The target is superoxide dismutase [Cu-Zn] from Cucurbita.

Target sequence: MVKAVAVLESNQGVKGTVFFNQNGNGPTTVRGNISGLIPGLHGFHVHALGDTTNGCSSTGPHFNPEGKDHGAPDDENRHVGDLGNLVAGDDGTATFSIIDKQISLVGPNSVLGRSIVVHADPDDLGRGQTELSLTTGNAGERIACGVIGLQE

Starting minibinder sequence: SLEEEIYLIADYIYQFYKDKNPKEAVEEFIKRYPSIVRRILEKYGLSEDEIIELLAKELEEIKLRQ

Predicted complex (target, then binder):
């Protein structure tokens, strides 16, 4: 079993920790608790770089090693980093456990050392009206992010 | 649009409740996130029964495409 963790940093009061667990080369469980969110849907993605030298702006695009368009988590045509939306309730908290088949902590497309990013707005899952739907999902500002590091 | 908002919520429900009966999964979401559902009902002039029907139908379609 490989374990990883990202501790979120934010200049907007968003706090949380995201845990990753994977057995062998099976599906990866991505789970966490994030607070300080505006109630509603928030785009949630692995971005290519664990570079937080300019806050979340320096984390690069969605992690997309296969060169595909942006999509929903259950789409065949998606970025590897495309984890869909989190839902924050009235208390501003999103509590989640995602089982994903494309995220991996092993092999050449490992997400270790990359970043997890929470967005201000809903991800349109590649079904929006503009060209940005196929790249960013129109999820807006990157309001919190953390580098994905190994955990014991 | 209503269709877009229904799709996003149904996709979320599929990810977290995919092994449940669609109507049961939708009802659990509404119980957990009543304010999100109420905003949609008010915005589009729908009853709770109508939103349950729309979400359950979309969830069934998402499952069939898998």
């Amino acid at each position: 079993m490989v374990k990883a963790v990202a501790v979120l940093e934010s200049n907007q009061g968003v706090k949380g920790t995201v845990f990753f667990n994977q057995n062998g080369n099976g599906p990866t469980t991505v789970r966490g608790n994030i607070s300080g969110l505006i109630p509603g849907l928030h785009g949630f993605h692995v971005h290519a770089l664990g570079d937080t030298t300019n806050g979340c702006s320096s984390t690069g695009p969605h992690f997309n090693p296969e060169g595909k368009d942006h999509g929903a988590p259950d789409d065949e045509n998606r970025h590897v980093g495309d984890l869909g939306n989190l839902v924050a309730g009235d208390d501003g908290t999103a509590t989640f456990s995602i089982i994903d088949k494309q995220i991996s902590l092993v092999g050449p497309n490992s997400v270790l050392g990359r970043s997890i990013v929470v967005h201000a707005d809903p991800d349109d899952l590649g079904r929006g009206q503009t060209e940005l739907s196929l790249t960013t999902g129109n999820a807006g500002e990157r309001i919190a992010c953390g580098v994905i590091g190994l955990q014991e | 649009s209503l269709e877009e908002e229904i799709y996003l919520i149904a996709d979320y429900i599929y990810q977290f409740y995919k092994d449940k009966n669609p109507k049961e999964a939708v009802e659990e979401f509404i119980k957990r996130y009543p304010s999100i559902v109420r905003r949609i009902l008010e915005k589009y002039g729908l009853s709770e029964d109508e939103i349950i029907e729309l979400l359950a139908k979309e969830l069934e379609e998402i499952k069939l495409r898998q």

All structures and binding effects here are computed estimates that only experiments could confirm.

## Design 1

Tyr7→Ile with Leu8→Ile was predicted to leave the binder far less able to bind than the parent sequence, the best design so far. No reliable pose emerged. In the parent's first helix, Tyr7 lay against target Leu125 and hydrogen-bonded to Arg127, while Leu8 met target Leu41, Asp124 and Leu125. Isoleucine cannot make that hydrogen bond, but either mutation could have been responsible.

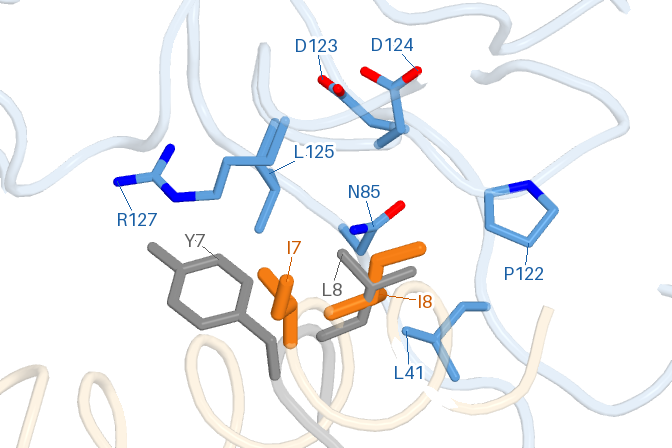
Tyr7→Ile and Leu8→Ile near target Leu41, Leu125 and Arg127, with old side chains gray, new ones orange and target residues blue. Dashes in these pictures mark polar contacts in a single prediction; only those that persist from model to model count as bonds in the text.

## Design 2

With Tyr7→Glu and Tyr33→Ser, the predicted grip loosened greatly, and the binder could not be placed with confidence. Its loop residue Tyr33 had rested on target Val87 and Gly89. Removing both aromatic rings probably cost packing at separate patches, though their shares were unresolved.

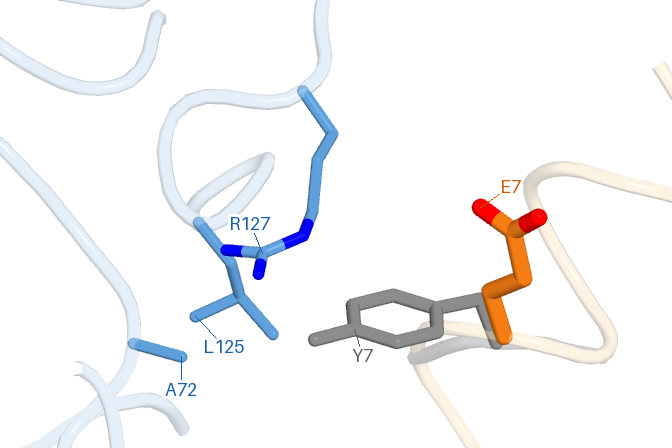
Tyr7→Glu, overlaid on the earlier pose, near target Ala72, Leu125 and Arg127.

## Design 3

The computed outcome of Glu4→Tyr was a loss of engagement. Glu4, in the first helix, had only grazed target Arg127 and Gln129, whereas tyrosine packed against Asp124 and Arg127. That packing may not have repaid the loss of a negative charge near the arginine.

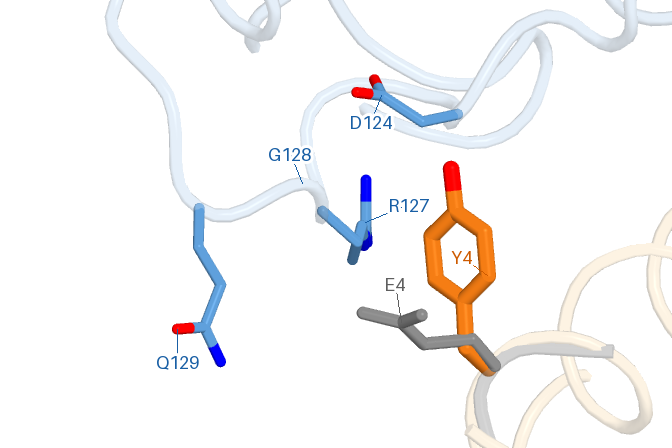
Glu4→Tyr near target Asp124, Arg127 and Gln129.

## Design 4

Carrying Phe29→Tyr, the modelled complex appeared far less stable than the parent's and had no dependable pose. Phe29, in the second helix, had just brushed target Val87. So light a contact did not explain the result, though the added hydroxyl may have been hard to bury.

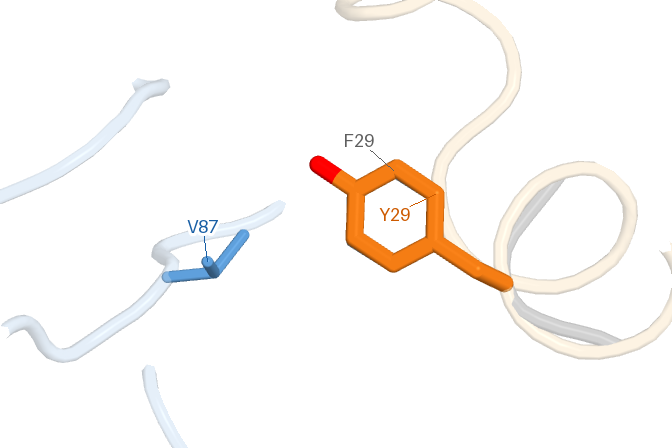
Phe29→Tyr, overlaid on the earlier pose, beside target Val87.

## Design 5

The variant combining Glu4→Tyr and Gln66→Arg was expected to bind less well. Tyr4 now packed only on target Asp124. At the binder's C-terminus, arginine kept glutamine's contact with target Asp74 and added a salt bridge to Asp75. The bridge did not rescue a mutation already unfavorable alone.

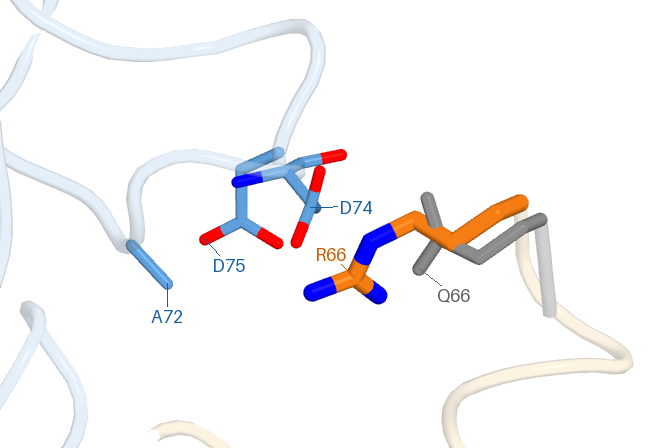
Gln66→Arg near target Asp74 and Asp75.

## Design 6

Arg32→Val sharply loosened the predicted grip, leaving the binder's placement uncertain. Arg32 had scarcely touched target Thr95, so the contacts offered little explanation. Valine's branched side chain suits helices poorly and may have disturbed the binder's second helix.

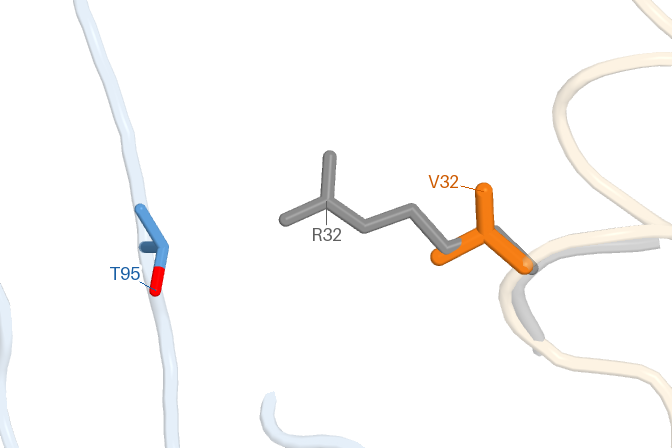
Arg32→Val, overlaid on the earlier pose, beside target Thr95.

## Design 7

For Lys18→Arg, the predicted outcome was improved engagement. Lysine in this binder loop had made no lasting target contact, but arginine formed a salt bridge with target Asp74. Its longer reach and broad charged group probably suited this acidic loop. This design became the parent sequence.

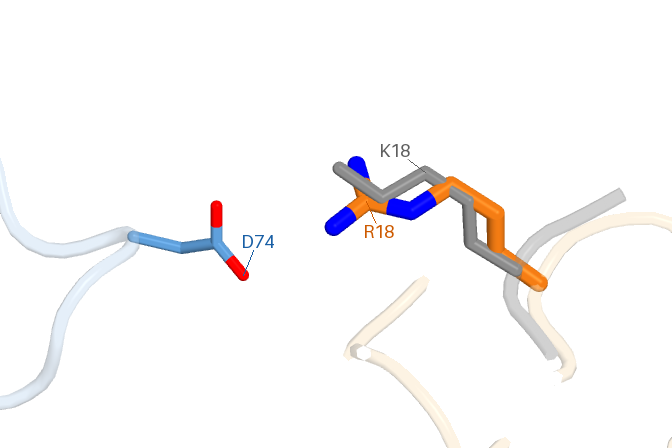
Lys18→Arg beside target Asp74.

## Design 8

With Phe16→Tyr and Ile36→Arg, the modelled complex appeared much less stable, and no convincing pose was found. Phe16, in the first helix, had covered the target strand at Phe96, Ser97 and Ile98. Ile36, in the third helix, had sat against target Gly40. Both replacements were larger and more polar, and either might have fitted badly.

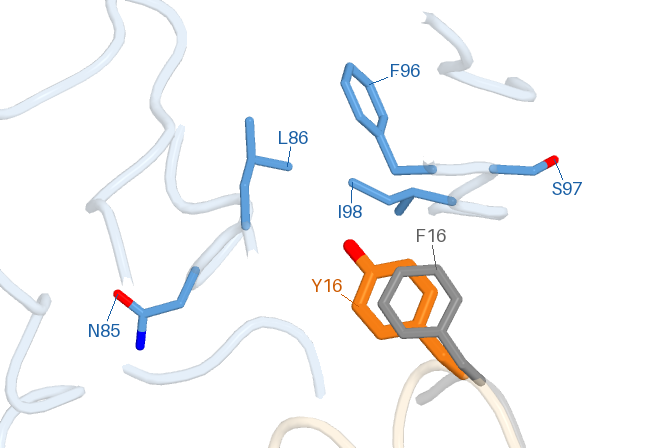
Phe16→Tyr near target Phe96, Ser97 and Ile98.

## Design 9

Leu8→Met with Glu42→Asp was predicted to make the binder better able to bind. Leucine had packed on target Leu41, Asp124 and Leu125, while methionine met Pro122, Asp124 and Leu125. Its flexible chain may have followed this loop more closely. Binder position 42, in the third helix, had no persistent target contact before or after, but neither mutation was tested alone. Both were carried forward.

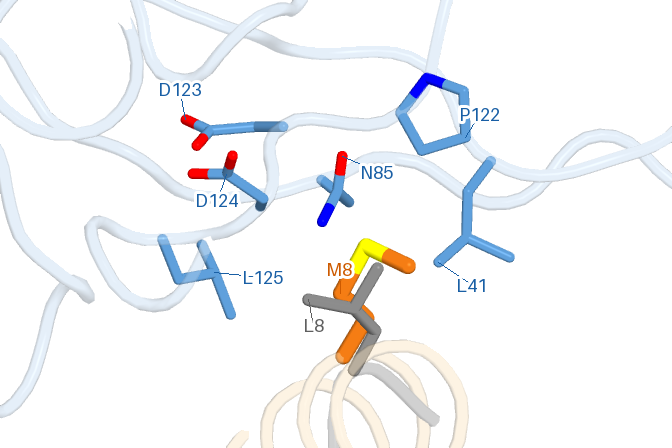
Leu8→Met near target Leu41, Pro122, Asp124 and Leu125.

## Design 10

The computed grip of the Phe16→Asn variant tightened. Asparagine traded the ring's packing on target Phe96, Ser97 and Ile98 for a hydrogen bond to the Ser97 backbone. Binder Glu4, Tyr7 and Tyr12 also gained packing on target Arg127, Ala72 and Leu86, respectively. A short amide probably suited the exposed strand backbone and let the helix settle closer. Asn16 joined the parent sequence.

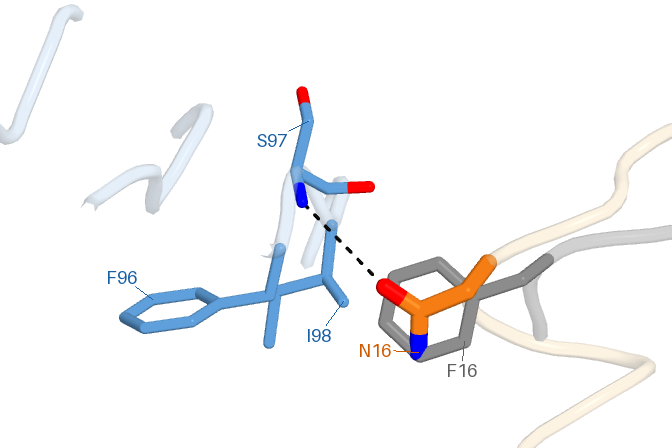
Phe16→Asn near target Phe96, Ser97 and Ile98.

## Design 11

Ser35→Tyr brought a large loss in predicted engagement. Serine, in the third helix, had hydrogen-bonded to target Asp90, whereas tyrosine only packed against Pro39 and Asp90. Binder Ile9 gained contact with target Leu41, but binder Glu4 lost its packing on target Arg127. The site seemed to favor a small hydrogen-bond donor over a bulky ring.

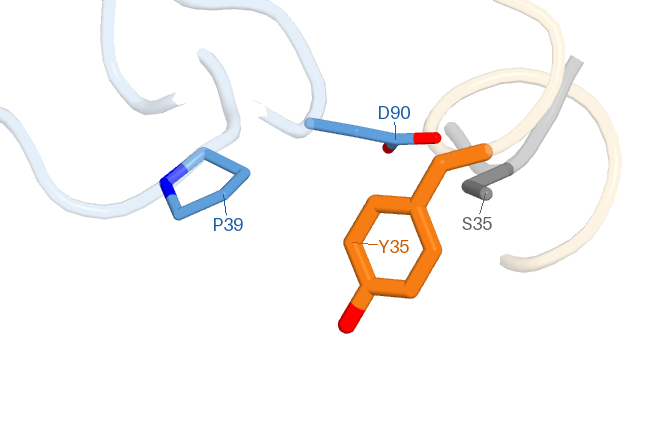
Ser35→Tyr near target Pro39 and Asp90.

## Design 12

Carrying Tyr12→Glu and Asn16→Gln, the complex appeared less stable in the prediction. Tyr12, in the first helix, had covered target Leu86 and Val87, but glutamate kept only Val87. Gln16 lost the bond to target Ser97 and merely skimmed Val87. Contacts shifted elsewhere too, with binder Met8 leaving target Leu41. A charge on a nonpolar patch or an overlong amide could each have contributed.

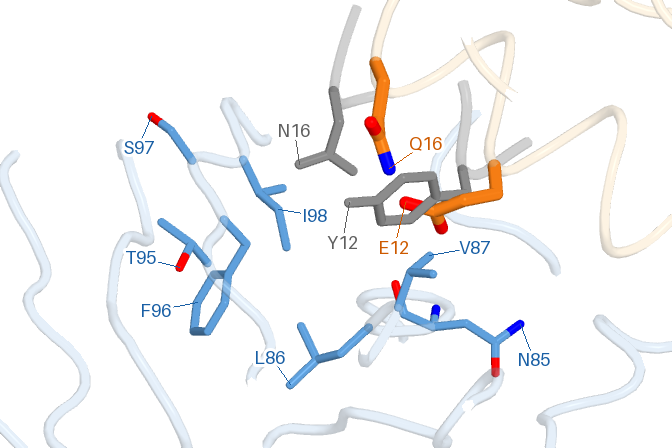
Tyr12→Glu and Asn16→Gln near target Leu86, Val87 and Ser97.

## Design 13

The Met8→Asn variant was expected to bind far less well. In the parent, methionine spanned target Leu41 and Pro122 through Leu125. Asparagine retained packing only on Leu125, while hydrogen-bonding to the Asp123 backbone. That bond apparently could not replace broad nonpolar contact.

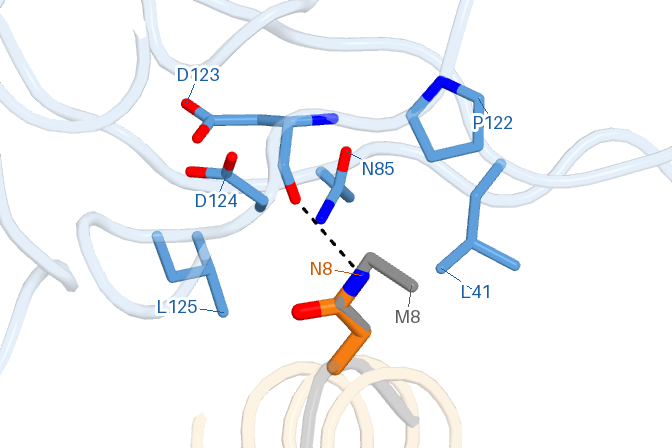
Met8→Asn near target Leu41, Pro122, Asp123 and Leu125.

## Design 14

With Ile36→Thr, the predicted grip neither tightened nor loosened appreciably, and the parent was retained. Isoleucine's packing on target Gly40 gave way to glancing contacts with Gly40, Leu41, Val87 and Ala88. Binder Ile9 and Tyr33 gained packing on target Leu41 and Ala88, respectively, perhaps compensating. Threonine's similar branched shape may also have helped.

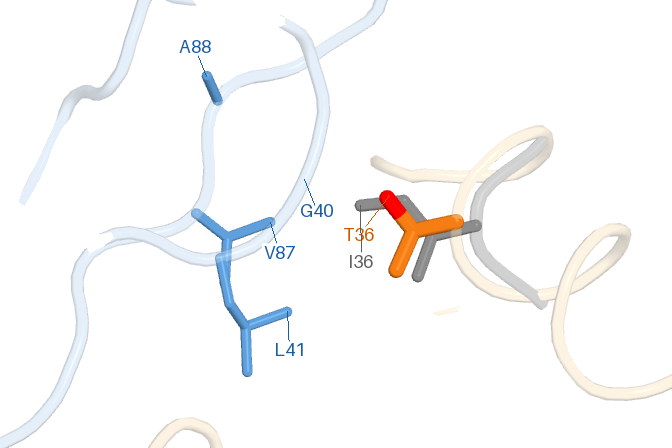
Ile36→Thr near target Gly40, Leu41, Val87 and Ala88.

## Design 15

The modelled outcome of Arg65→Leu was poorer engagement. Arg65, in the fourth helix, had formed a salt bridge with target Asp74 while lying near the like-charged Arg127. Leucine made no sustained target contact, suggesting that the attraction had outweighed the repulsion.

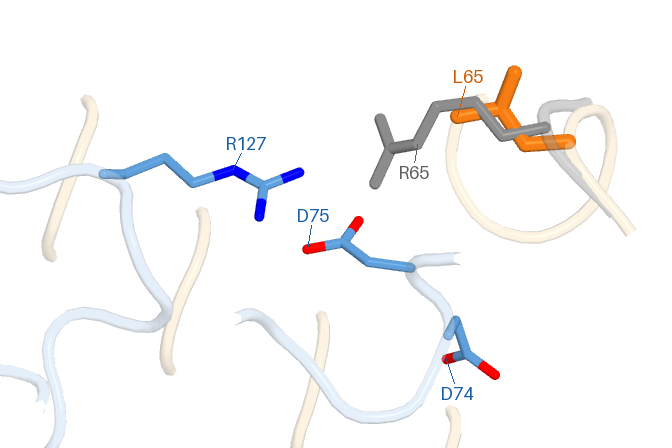
Arg65→Leu near target Asp74, Asp75 and Arg127.

## Design 16

With Ile36→Gln, the computed complex appeared less stable than the parent's. Glutamine packed on target Gly40 as isoleucine had, so the contacts left the difference unexplained. Since threonine was tolerated, a compact, branched shape may have mattered more than polarity.

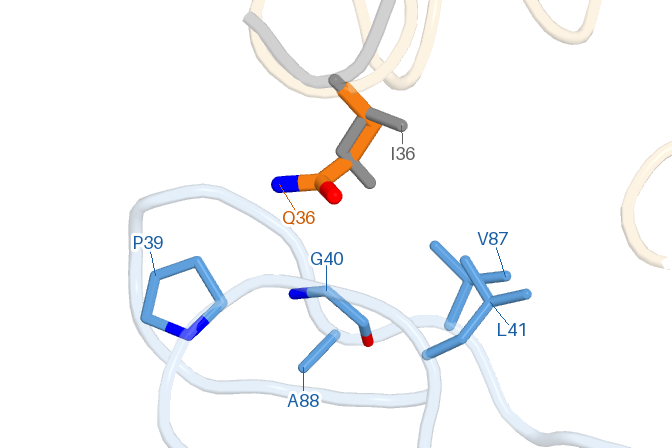
Ile36→Gln near target Gly40, Leu41 and Val87.

## Design 17

The Asp11→Thr variant was predicted to be better able to bind. Asp11, in the first helix, had packed on target Leu125 but placed a negative charge near Asp74. Threonine kept Leu125 and added Pro73, while binder Gln15 gained a hydrogen bond to the target's Leu83 backbone. Relief of repulsion and added packing probably both helped, and the mutation was kept.

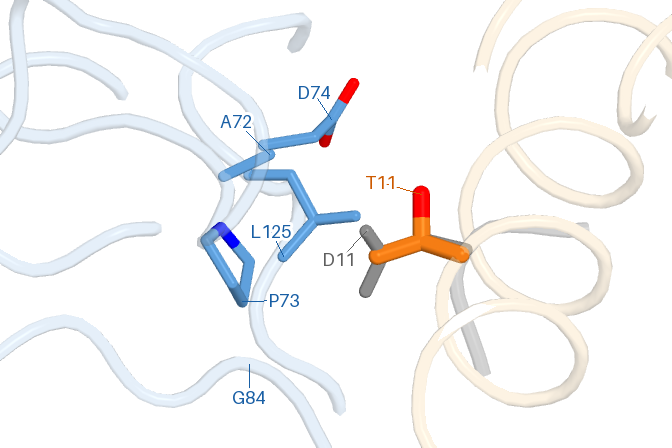
Asp11→Thr near target Pro73, Asp74 and Leu125.

## The resulting binder

Design 17 was the best overall, carrying Leu8→Met, Asp11→Thr, Phe16→Asn, Lys18→Arg and Glu42→Asp. Its interface was modelled with confidence, and its predicted binding was far better than the starting design's.

Final sequence: SLEEEIYMIATYIYQNYRDKNPKEAVEEFIKRYPSIVRRILDKYGLSEDEIIELLAKELEEIKLRQ

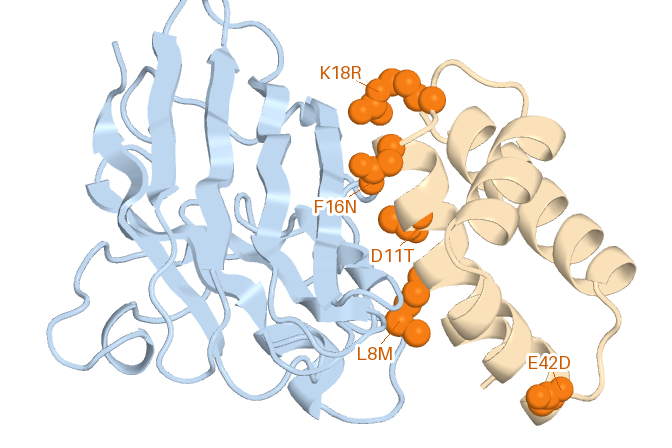
The final complex, with the target pale blue, the binder pale orange and side chains that differ from the start as orange spheres.

The predictions favored a first helix that supplied much of the interface: Tyr7 against target Ala72, Leu125 and Arg127, a flexible nonpolar Met8 against Leu41 and Leu125, and an aromatic Tyr12 over Leu86 and Val87. Binder Phe29 and Tyr33 also covered target Val87, although the rings at 7, 12 and 33 were changed only in paired mutations. The amides of binder Gln15 and Asn16 bonded to the target backbone, as did Gln66.

Around target Asp74, the predictions favored a neutral binder residue at 11 and arginine at 65. Arginine was also preferred at 18, though in the final model it packed on target Ile99 instead of bridging to Asp74. Target Asp90 suited a small donor at binder position 35, and target Gly40 a compact, branched residue at 36.

The predictions argued against negative charge at binder position 11, a short polar side chain at 8, bulk at 35, glutamine at 36, tyrosine at 4 or 29, and valine at 32. Even lightly touching positions could be sensitive, and a new salt bridge or hydrogen bond did not guarantee better predicted binding.